# A nanobody against the helical face of ribosomal protein bS20

A single tyrosine is the only aromatic residue in this site, a mostly helical surface where aliphatic side chains lie among lysines and arginines. The target is small ribosomal subunit protein bS20 from Cycloclasticus, and the binder is a 124-residue nanobody. All complexes described here are models, and the binding outcomes are predicted from them, not measured.

Target sequence: MANSAQALKRAKQSEQNRQLNMAARTRLRTKIKRVVYSAEEGNAEVTEAAYHEAVPYIDGAVTKGIIHKNKAARLKSRLNARIVKLKQA

Starting nanobody: QVQLVESGGGLVQPGGSLRLSCAASGFTIEFYNMGWFRQDPGKEREFVAALDWITDSAAYADSVKGRFTISRDNAKNTLYLQMNNPKPEDTAVYYCARELDDSDDYDDDGYGYWGQGTQVTVSS

Predicted complex (target, then binder):
Amino acid sequence: MANSAQALKRAKQSEQNRQLNMAARTRLRTKIKRVVYSAEEGNAEVTEAAYHEAVPYIDGAVTKGIIHKNKAARLKSRLNARIVKLKQA
Amino acid sequence: QVQLVESGGGLVQPGGSLRLSCAASGFTIEFYNMGWFRQDPGKEREFVAALDWITDSAAYADSVKGRFTISRDNAKNTLYLQMNNPKPEDTAVYYCARELDDSDDYDDDGYGYWGQGTQVTVSS
């Protein structure tokens, strides 16, 4: 029959996870955009610092189920390539 | 400079299919929220579909859900709209859009770069 205590626990946990994932998604966006914007400005030192700050958030997003591990690897590779290009200029 | 160039529009019969393309230049599509909008003459632009670059989640207007699919090819720097089972009411100019540079985080209203549009006409 009805198990209202178990249903309430699942509903509360599901909403808490949604709020945490939205905040994590937003923070990840901010960290990556810093890399993209500073790279567009041509500032190699700032871009590299922003990239290293972003990496734990990219990896954490995989753990939280926000992005797939293959996307995380591609993001890191693409962002690092921008740093390499800036340093060669 | 940011440029968005739509193509693939044309005449299509109801129940057919058409794929619209949006070639982007001046930015890397991979790091921006992108969307498709459409406009009837004399009316405001109407949301059709959007793609969240972080989660790869898509959102659709109720009128196109199950029929249209937004996607992208990051290697070609191109956004797509697959239009299956189009209806006469889907007749419109379709526009590709990119979010504003300084948009607040997850604000879906924040599109500021637009293409020239491509006409889609669904015959009846």

Residues are numbered sequentially along each chain, not by an antibody scheme. Each mutant is built on, and compared with, the best design so far.

## CDR2 aspartates and the CDR1 phenylalanine

D52E lengthens a CDR2 aspartate that forms a salt bridge with the target's R25. Predicted affinity decreases, and the substitution is dropped. The mutant has no reliable pose, so its contacts cannot be read. Since the charge is unchanged, the extra methylene may fit poorly in the loop.

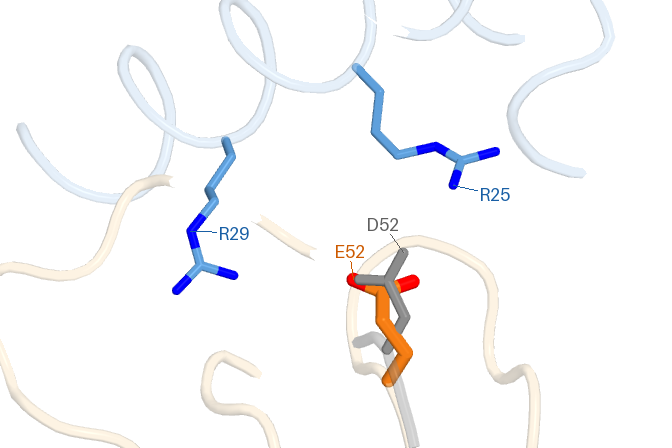
D52E near the target's R25 and R29, with the old side chain in gray, the new one in orange and target residues in blue. In every panel, a dashed line is a polar contact in that particular model; the text counts only contacts that most of the models share.

F31L replaces a CDR1 phenylalanine that lies against the target's I32, V36, L75, L79 and R82 and makes a backbone hydrogen bond to its K33. The mutant is a poorer predicted binder, and F31 stays. Modeling does not settle on a complex. Leucine is hydrophobic but smaller, and may not span a patch formed by two helices.

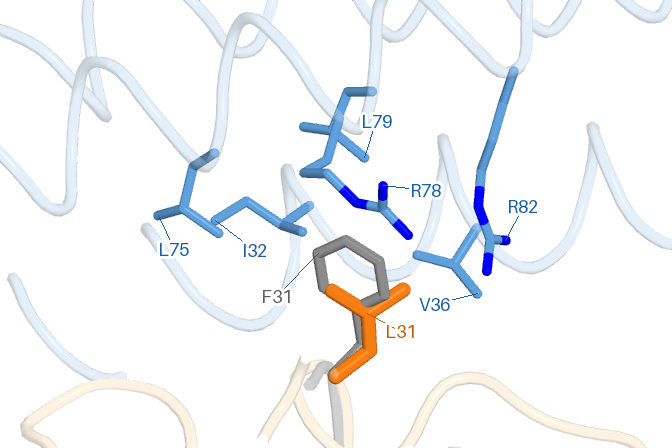
F31L, laid onto the earlier pose, with the target's I32, V36, L75, L79 and R82.

F31Y adds a hydroxyl to the same ring, at the same largely nonpolar patch. This is computed to be unfavorable and is not kept. The placement of the binder is again uncertain, but a polar group would plausibly be costly to bury among aliphatic side chains.

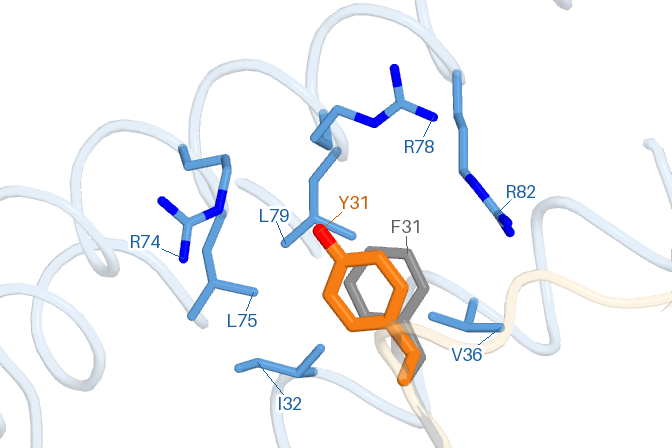
F31Y, laid onto the earlier pose, with the target's I32, V36, L75, R78, L79 and R82.

D56W puts a large aromatic group in place of the CDR2 aspartate that pairs with the target's K71. Predicted affinity is lower, so D56 remains. No dependable pose emerges. The lost charge pair and the added bulk are both possible causes.

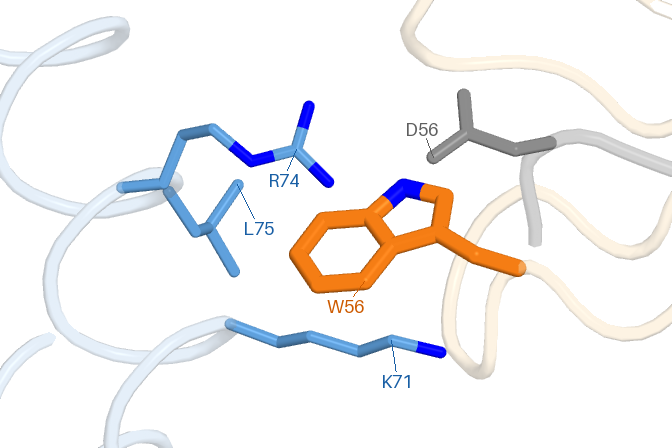
D56W beside the target's K71, R74 and L75.

F31I+E99Y changes both the phenylalanine on the hydrophobic patch and a CDR3 glutamate that forms salt bridges with the target's R29 and K33. Predicted affinity is about the same, and the starting design is retained. In a shifted pose, the binder's I31 rests on the target's R29, I32 and K33, with a backbone hydrogen bond to R29, while its Y99 finds no lasting partner. The binder's Y32 gains the target's R29, its W53 trades K33 for L28, and its I54 trades L28 for I66. The hydrogen bond from the binder's T28 to the target's R82 disappears. The rearrangement may offset the losses, so it does not show that isoleucine can do the ring's job.

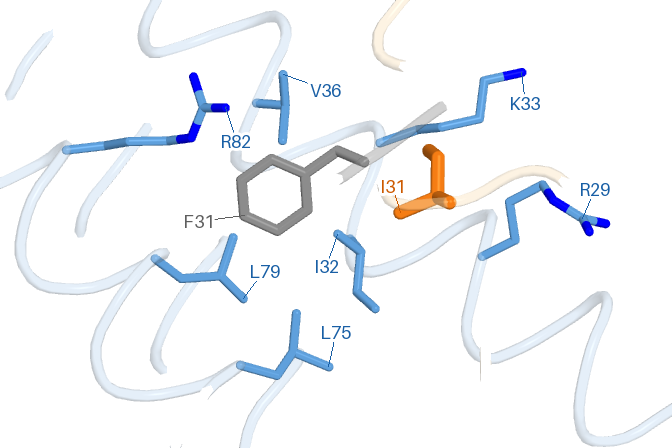
F31I, from F31I+E99Y, with the target's R29, I32, K33, V36, L75, L79 and R82.

## CDR3 at the margin of the interface

L100R places a positive charge at a CDR3 position where leucine has no persistent contact with the target. Predicted affinity increases, and this mutant becomes the best design so far. The pose shifts, but the arginine makes no stable contact either, so the contacts do not explain the gain. An effect on the shape of the acidic CDR3 loop is one possibility.

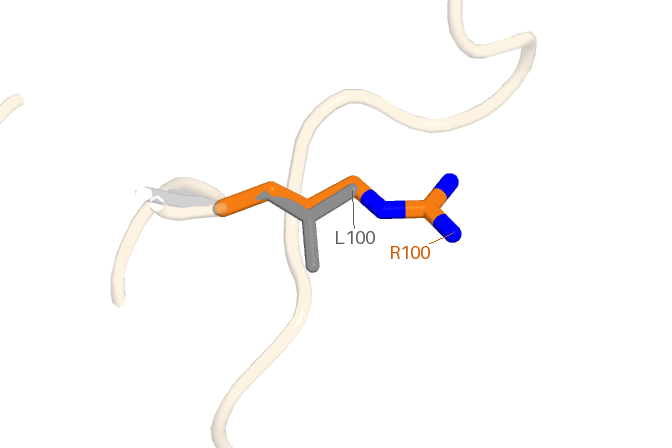
L100R, with the old binder laid onto the new pose and no target residue close enough to draw.

D107S removes a charge from another CDR3 residue that does not steadily touch the target. The result is a better predicted binder, and S107 is carried forward with R100. The serine also stays clear of the target, but the pose moves again. The binder's D104 now pairs with the target's R25 and lies against R29, and the binder's D101 makes a backbone hydrogen bond to the target's Y37, as it does in the starting design. The benefit is probably indirect, arising from how the loop presents its other aspartates.

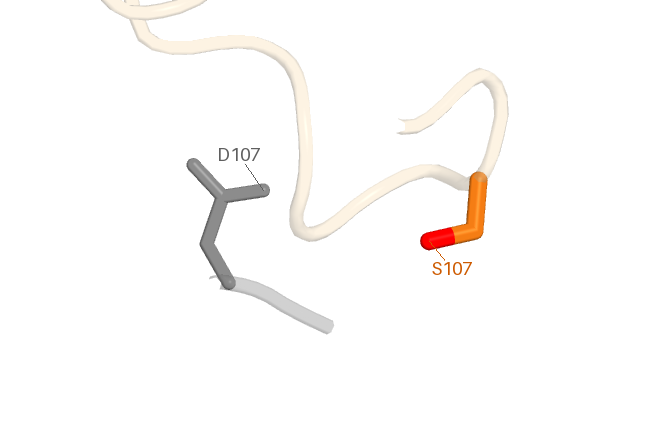
D107S, with the old binder laid onto the new pose and no target residue within drawing range.

## The hydrophobic surface under CDR1 and CDR2

T28A+I54L alters a CDR1 threonine that hydrogen-bonds to the target's R82 and a CDR2 isoleucine that packs against the target's R25, L28 and R29. The pair is computed to be favorable, and both substitutions are adopted. The binder's A28 only grazes the target's E40 and R82, while its L54 sits on the target's L28 and I67. The binder's Y32 gains packing against the target's V36 and Y37, although its D52 and D104 lose their salt bridges to R25. Better nonpolar packing may outweigh the lost polar contacts, but neither substitution can be credited alone.

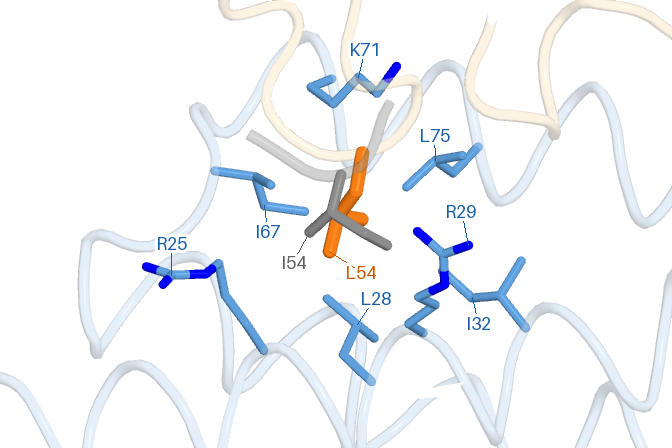
I54L, from T28A+I54L, among target residues including R25, L28, R29 and I67.

F31Y is now tested in this background, where the phenylalanine still covers the target's I32, V36, L75, L79 and R82. Predicted affinity decreases sharply, and F31 is kept. The tyrosine retains I32, V36, L79 and the backbone hydrogen bond to the target's K33, but loses L75 and R82. The hydroxyl appears to keep the ring from seating fully, consistent with the earlier tyrosine mutant.

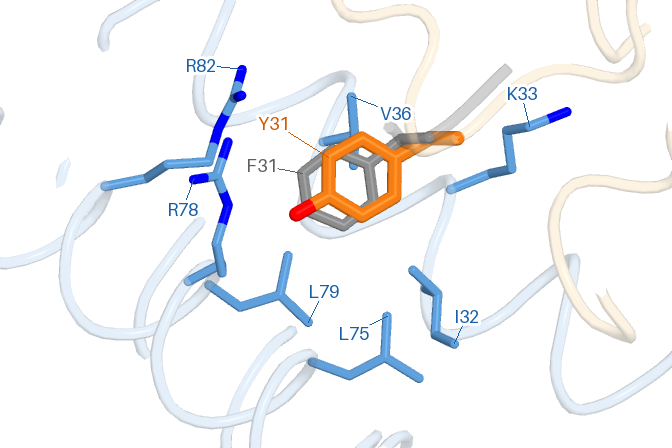
F31Y with the target's I32, K33, V36, L75, L79 and R82.

W53E exchanges a CDR2 tryptophan for an acid. The indole lies against the target's R29, I32 and K33, and the backbone at this position hydrogen-bonds to the target's K71. The mutant is a far poorer predicted binder and is set aside. It adopts a different pose, in which E53 packs against the target's K71, forms salt bridges with K71 and R78, and makes a backbone hydrogen bond to R29. Even on this basic target, new charge pairs apparently cannot replace a broad ring covering I32 and the nonpolar stems of its neighbors.

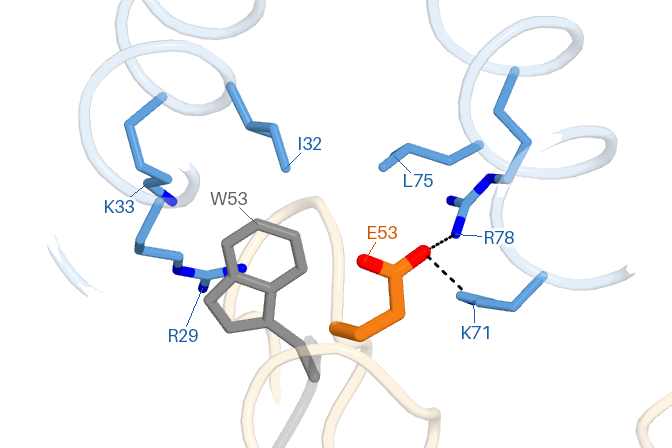
W53E with the target's R29, I32, K33, K71 and R78.

## Around the target's R29 and K33

E99I removes the CDR3 carboxylate that, in the best design so far, pairs with the target's K33. Predicted affinity is essentially unchanged, and the substitution is not taken up. The isoleucine has no consistent contact, but the binder's D101 takes over the salt bridge to K33 and gains a hydrogen bond to the target's Y37. The binder's Y32 loses its packing on Y37. A neighboring acid seems able to stand in for E99.

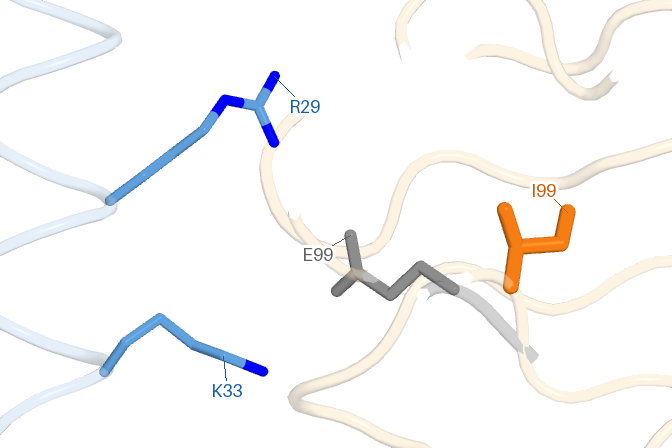
E99I near the target's R29 and K33.

N33Y enlarges a CDR1 asparagine that only brushes the target's R29. Predicted affinity is much lower, so the asparagine stays. The tyrosine does pack against R29, but the binder's F31 loses contact with the target's L75. The added bulk may pull the neighboring phenylalanine partly off its patch.

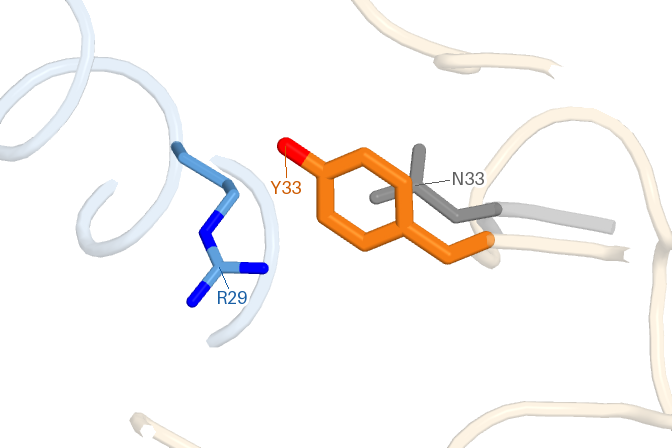
N33Y beside the target's R29.

W53V substitutes a small, branched hydrophobic residue for the tryptophan lying on the target's R29, I32 and K33. It is computed to be strongly unfavorable and is discarded. In a shifted pose, valine keeps only the R29 packing and the backbone hydrogen bond to the target's K71. The binder's F31 loses the target's I32 and its hydrogen bond to K33, and the binder's L54 loses I67. New salt bridges from the binder's D52 and D105 to the target's R25 do not compensate. Together with W53E, this suggests that the position needs the area of the indole, which may also hold neighboring contacts in place.

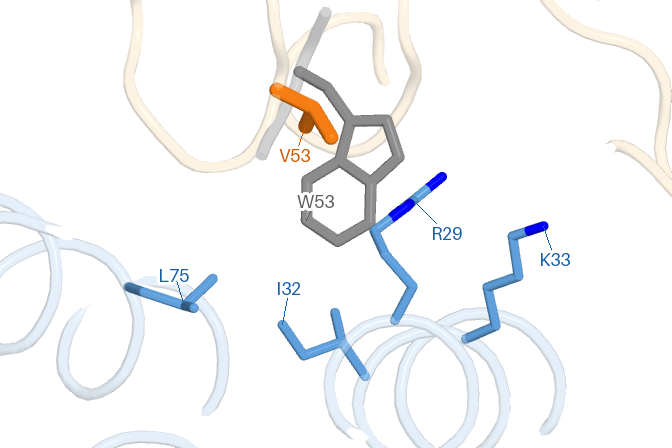
W53V with the target's R29, I32, K33 and L75.

## The two ends of the hydrophobic surface

Y32T shortens a CDR1 tyrosine that packs against the target's V36 and Y37 and hydrogen-bonds to its E40. Predicted affinity decreases, and the tyrosine is retained. Threonine makes no sustained contact. It has a hydroxyl, but is probably too short to reach either the nonpolar surface or the glutamate.

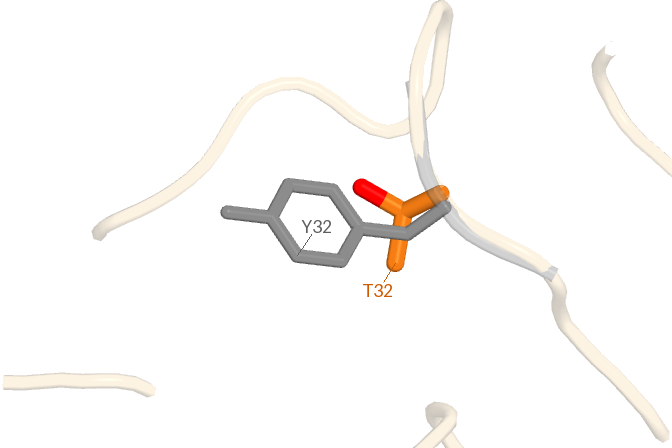
Y32T, with the old binder laid onto the new pose and no target residue near enough to show.

L54W enlarges the CDR2 leucine that rests on the target's L28 and I67. Predicted affinity is far lower, and L54 stays. The models give no trustworthy pose. Since this position accommodates isoleucine and leucine, the indole may simply be too large.

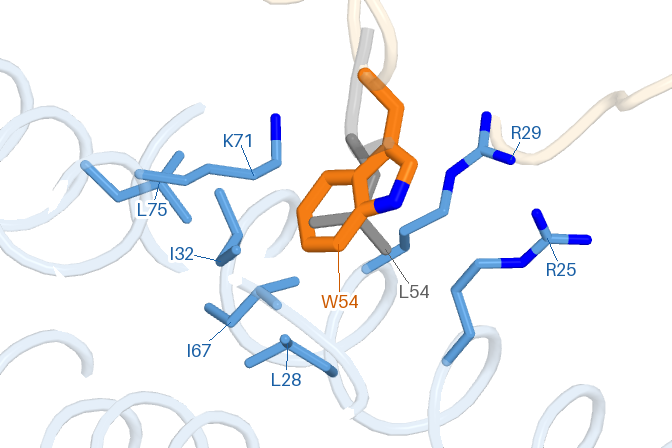
L54W among target residues including R25, L28, R29, I67 and K71.

I29F+Y32F changes a CDR1 isoleucine with no regular target contact and removes the hydroxyl from the tyrosine that meets the target's V36, Y37 and E40. Predicted affinity increases, and both substitutions are kept. The binder's F29 has no stable contact, while its F32 packs against the target's K33, V36 and Y37 without the bond to E40. The binder's D101 gains a hydrogen bond to Y37, and its framework R72 no longer lies near the like-charged K71 of the target. Taken with Y32T, this suggests that the ring matters more than the hydroxyl at position 32. F29 may contribute by shaping the loop, and the two effects cannot be separated.

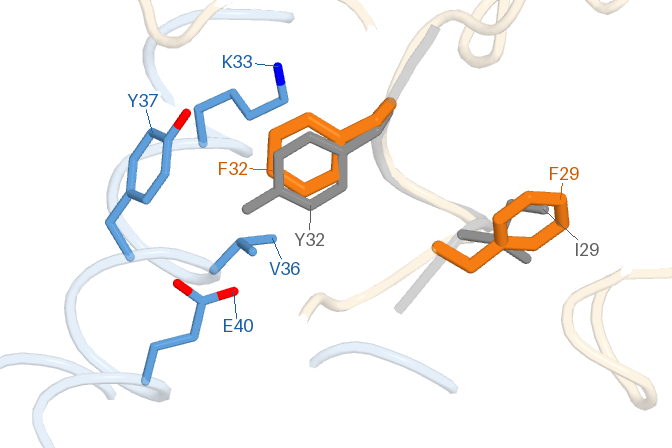
Y32F and I29F, with the target's K33, V36, Y37 and E40.

## What the target favors

The best design overall carries T28A+I29F+Y32F+I54L+L100R+D107S. It is a far better predicted binder than the starting nanobody, and its interface is modeled with confidence.

Final nanobody: QVQLVESGGGLVQPGGSLRLSCAASGFAFEFFNMGWFRQDPGKEREFVAALDWLTDSAAYADSVKGRFTISRDNAKNTLYLQMNNPKPEDTAVYYCARERDDSDDYSDDGYGYWGQGTQVTVSS

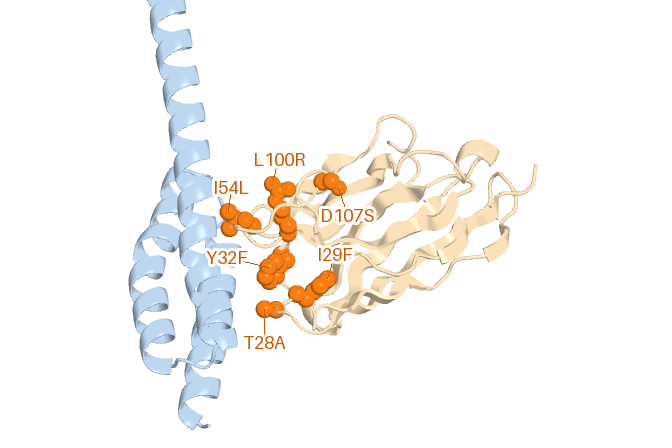
The final complex, with the target in pale blue, the binder in pale orange and side chains that differ from the start as orange spheres.

The predictions favor an aromatic core in the binder. F31 covers the target's I32, V36, L75, L79 and R82, and W53 covers its R29, I32 and K33. A ring at binder position 32 packs against the target's V36 and Y37. Position 54 suits a medium aliphatic side chain, with leucine finally touching the target's R25, L28, R29 and I67.

Binder acids surround this core: E30 pairs with the target's R78 and R82, D52 with R29, D56 with K71 and E99 with K33, while D101 hydrogen-bonds to Y37. The models favor keeping aspartate at 52 and 56, whereas E99 appears replaceable. They also favor R100 and S107 in CDR3, although neither steadily touches the target.

The predictions disfavor tyrosine or leucine at binder position 31, a small or acidic residue at 53, threonine at 32, and bulky aromatics at 33, 54 or 56. Despite the target's positive charge, extra salt bridges are not predicted to make up for lost packing in the aromatic core.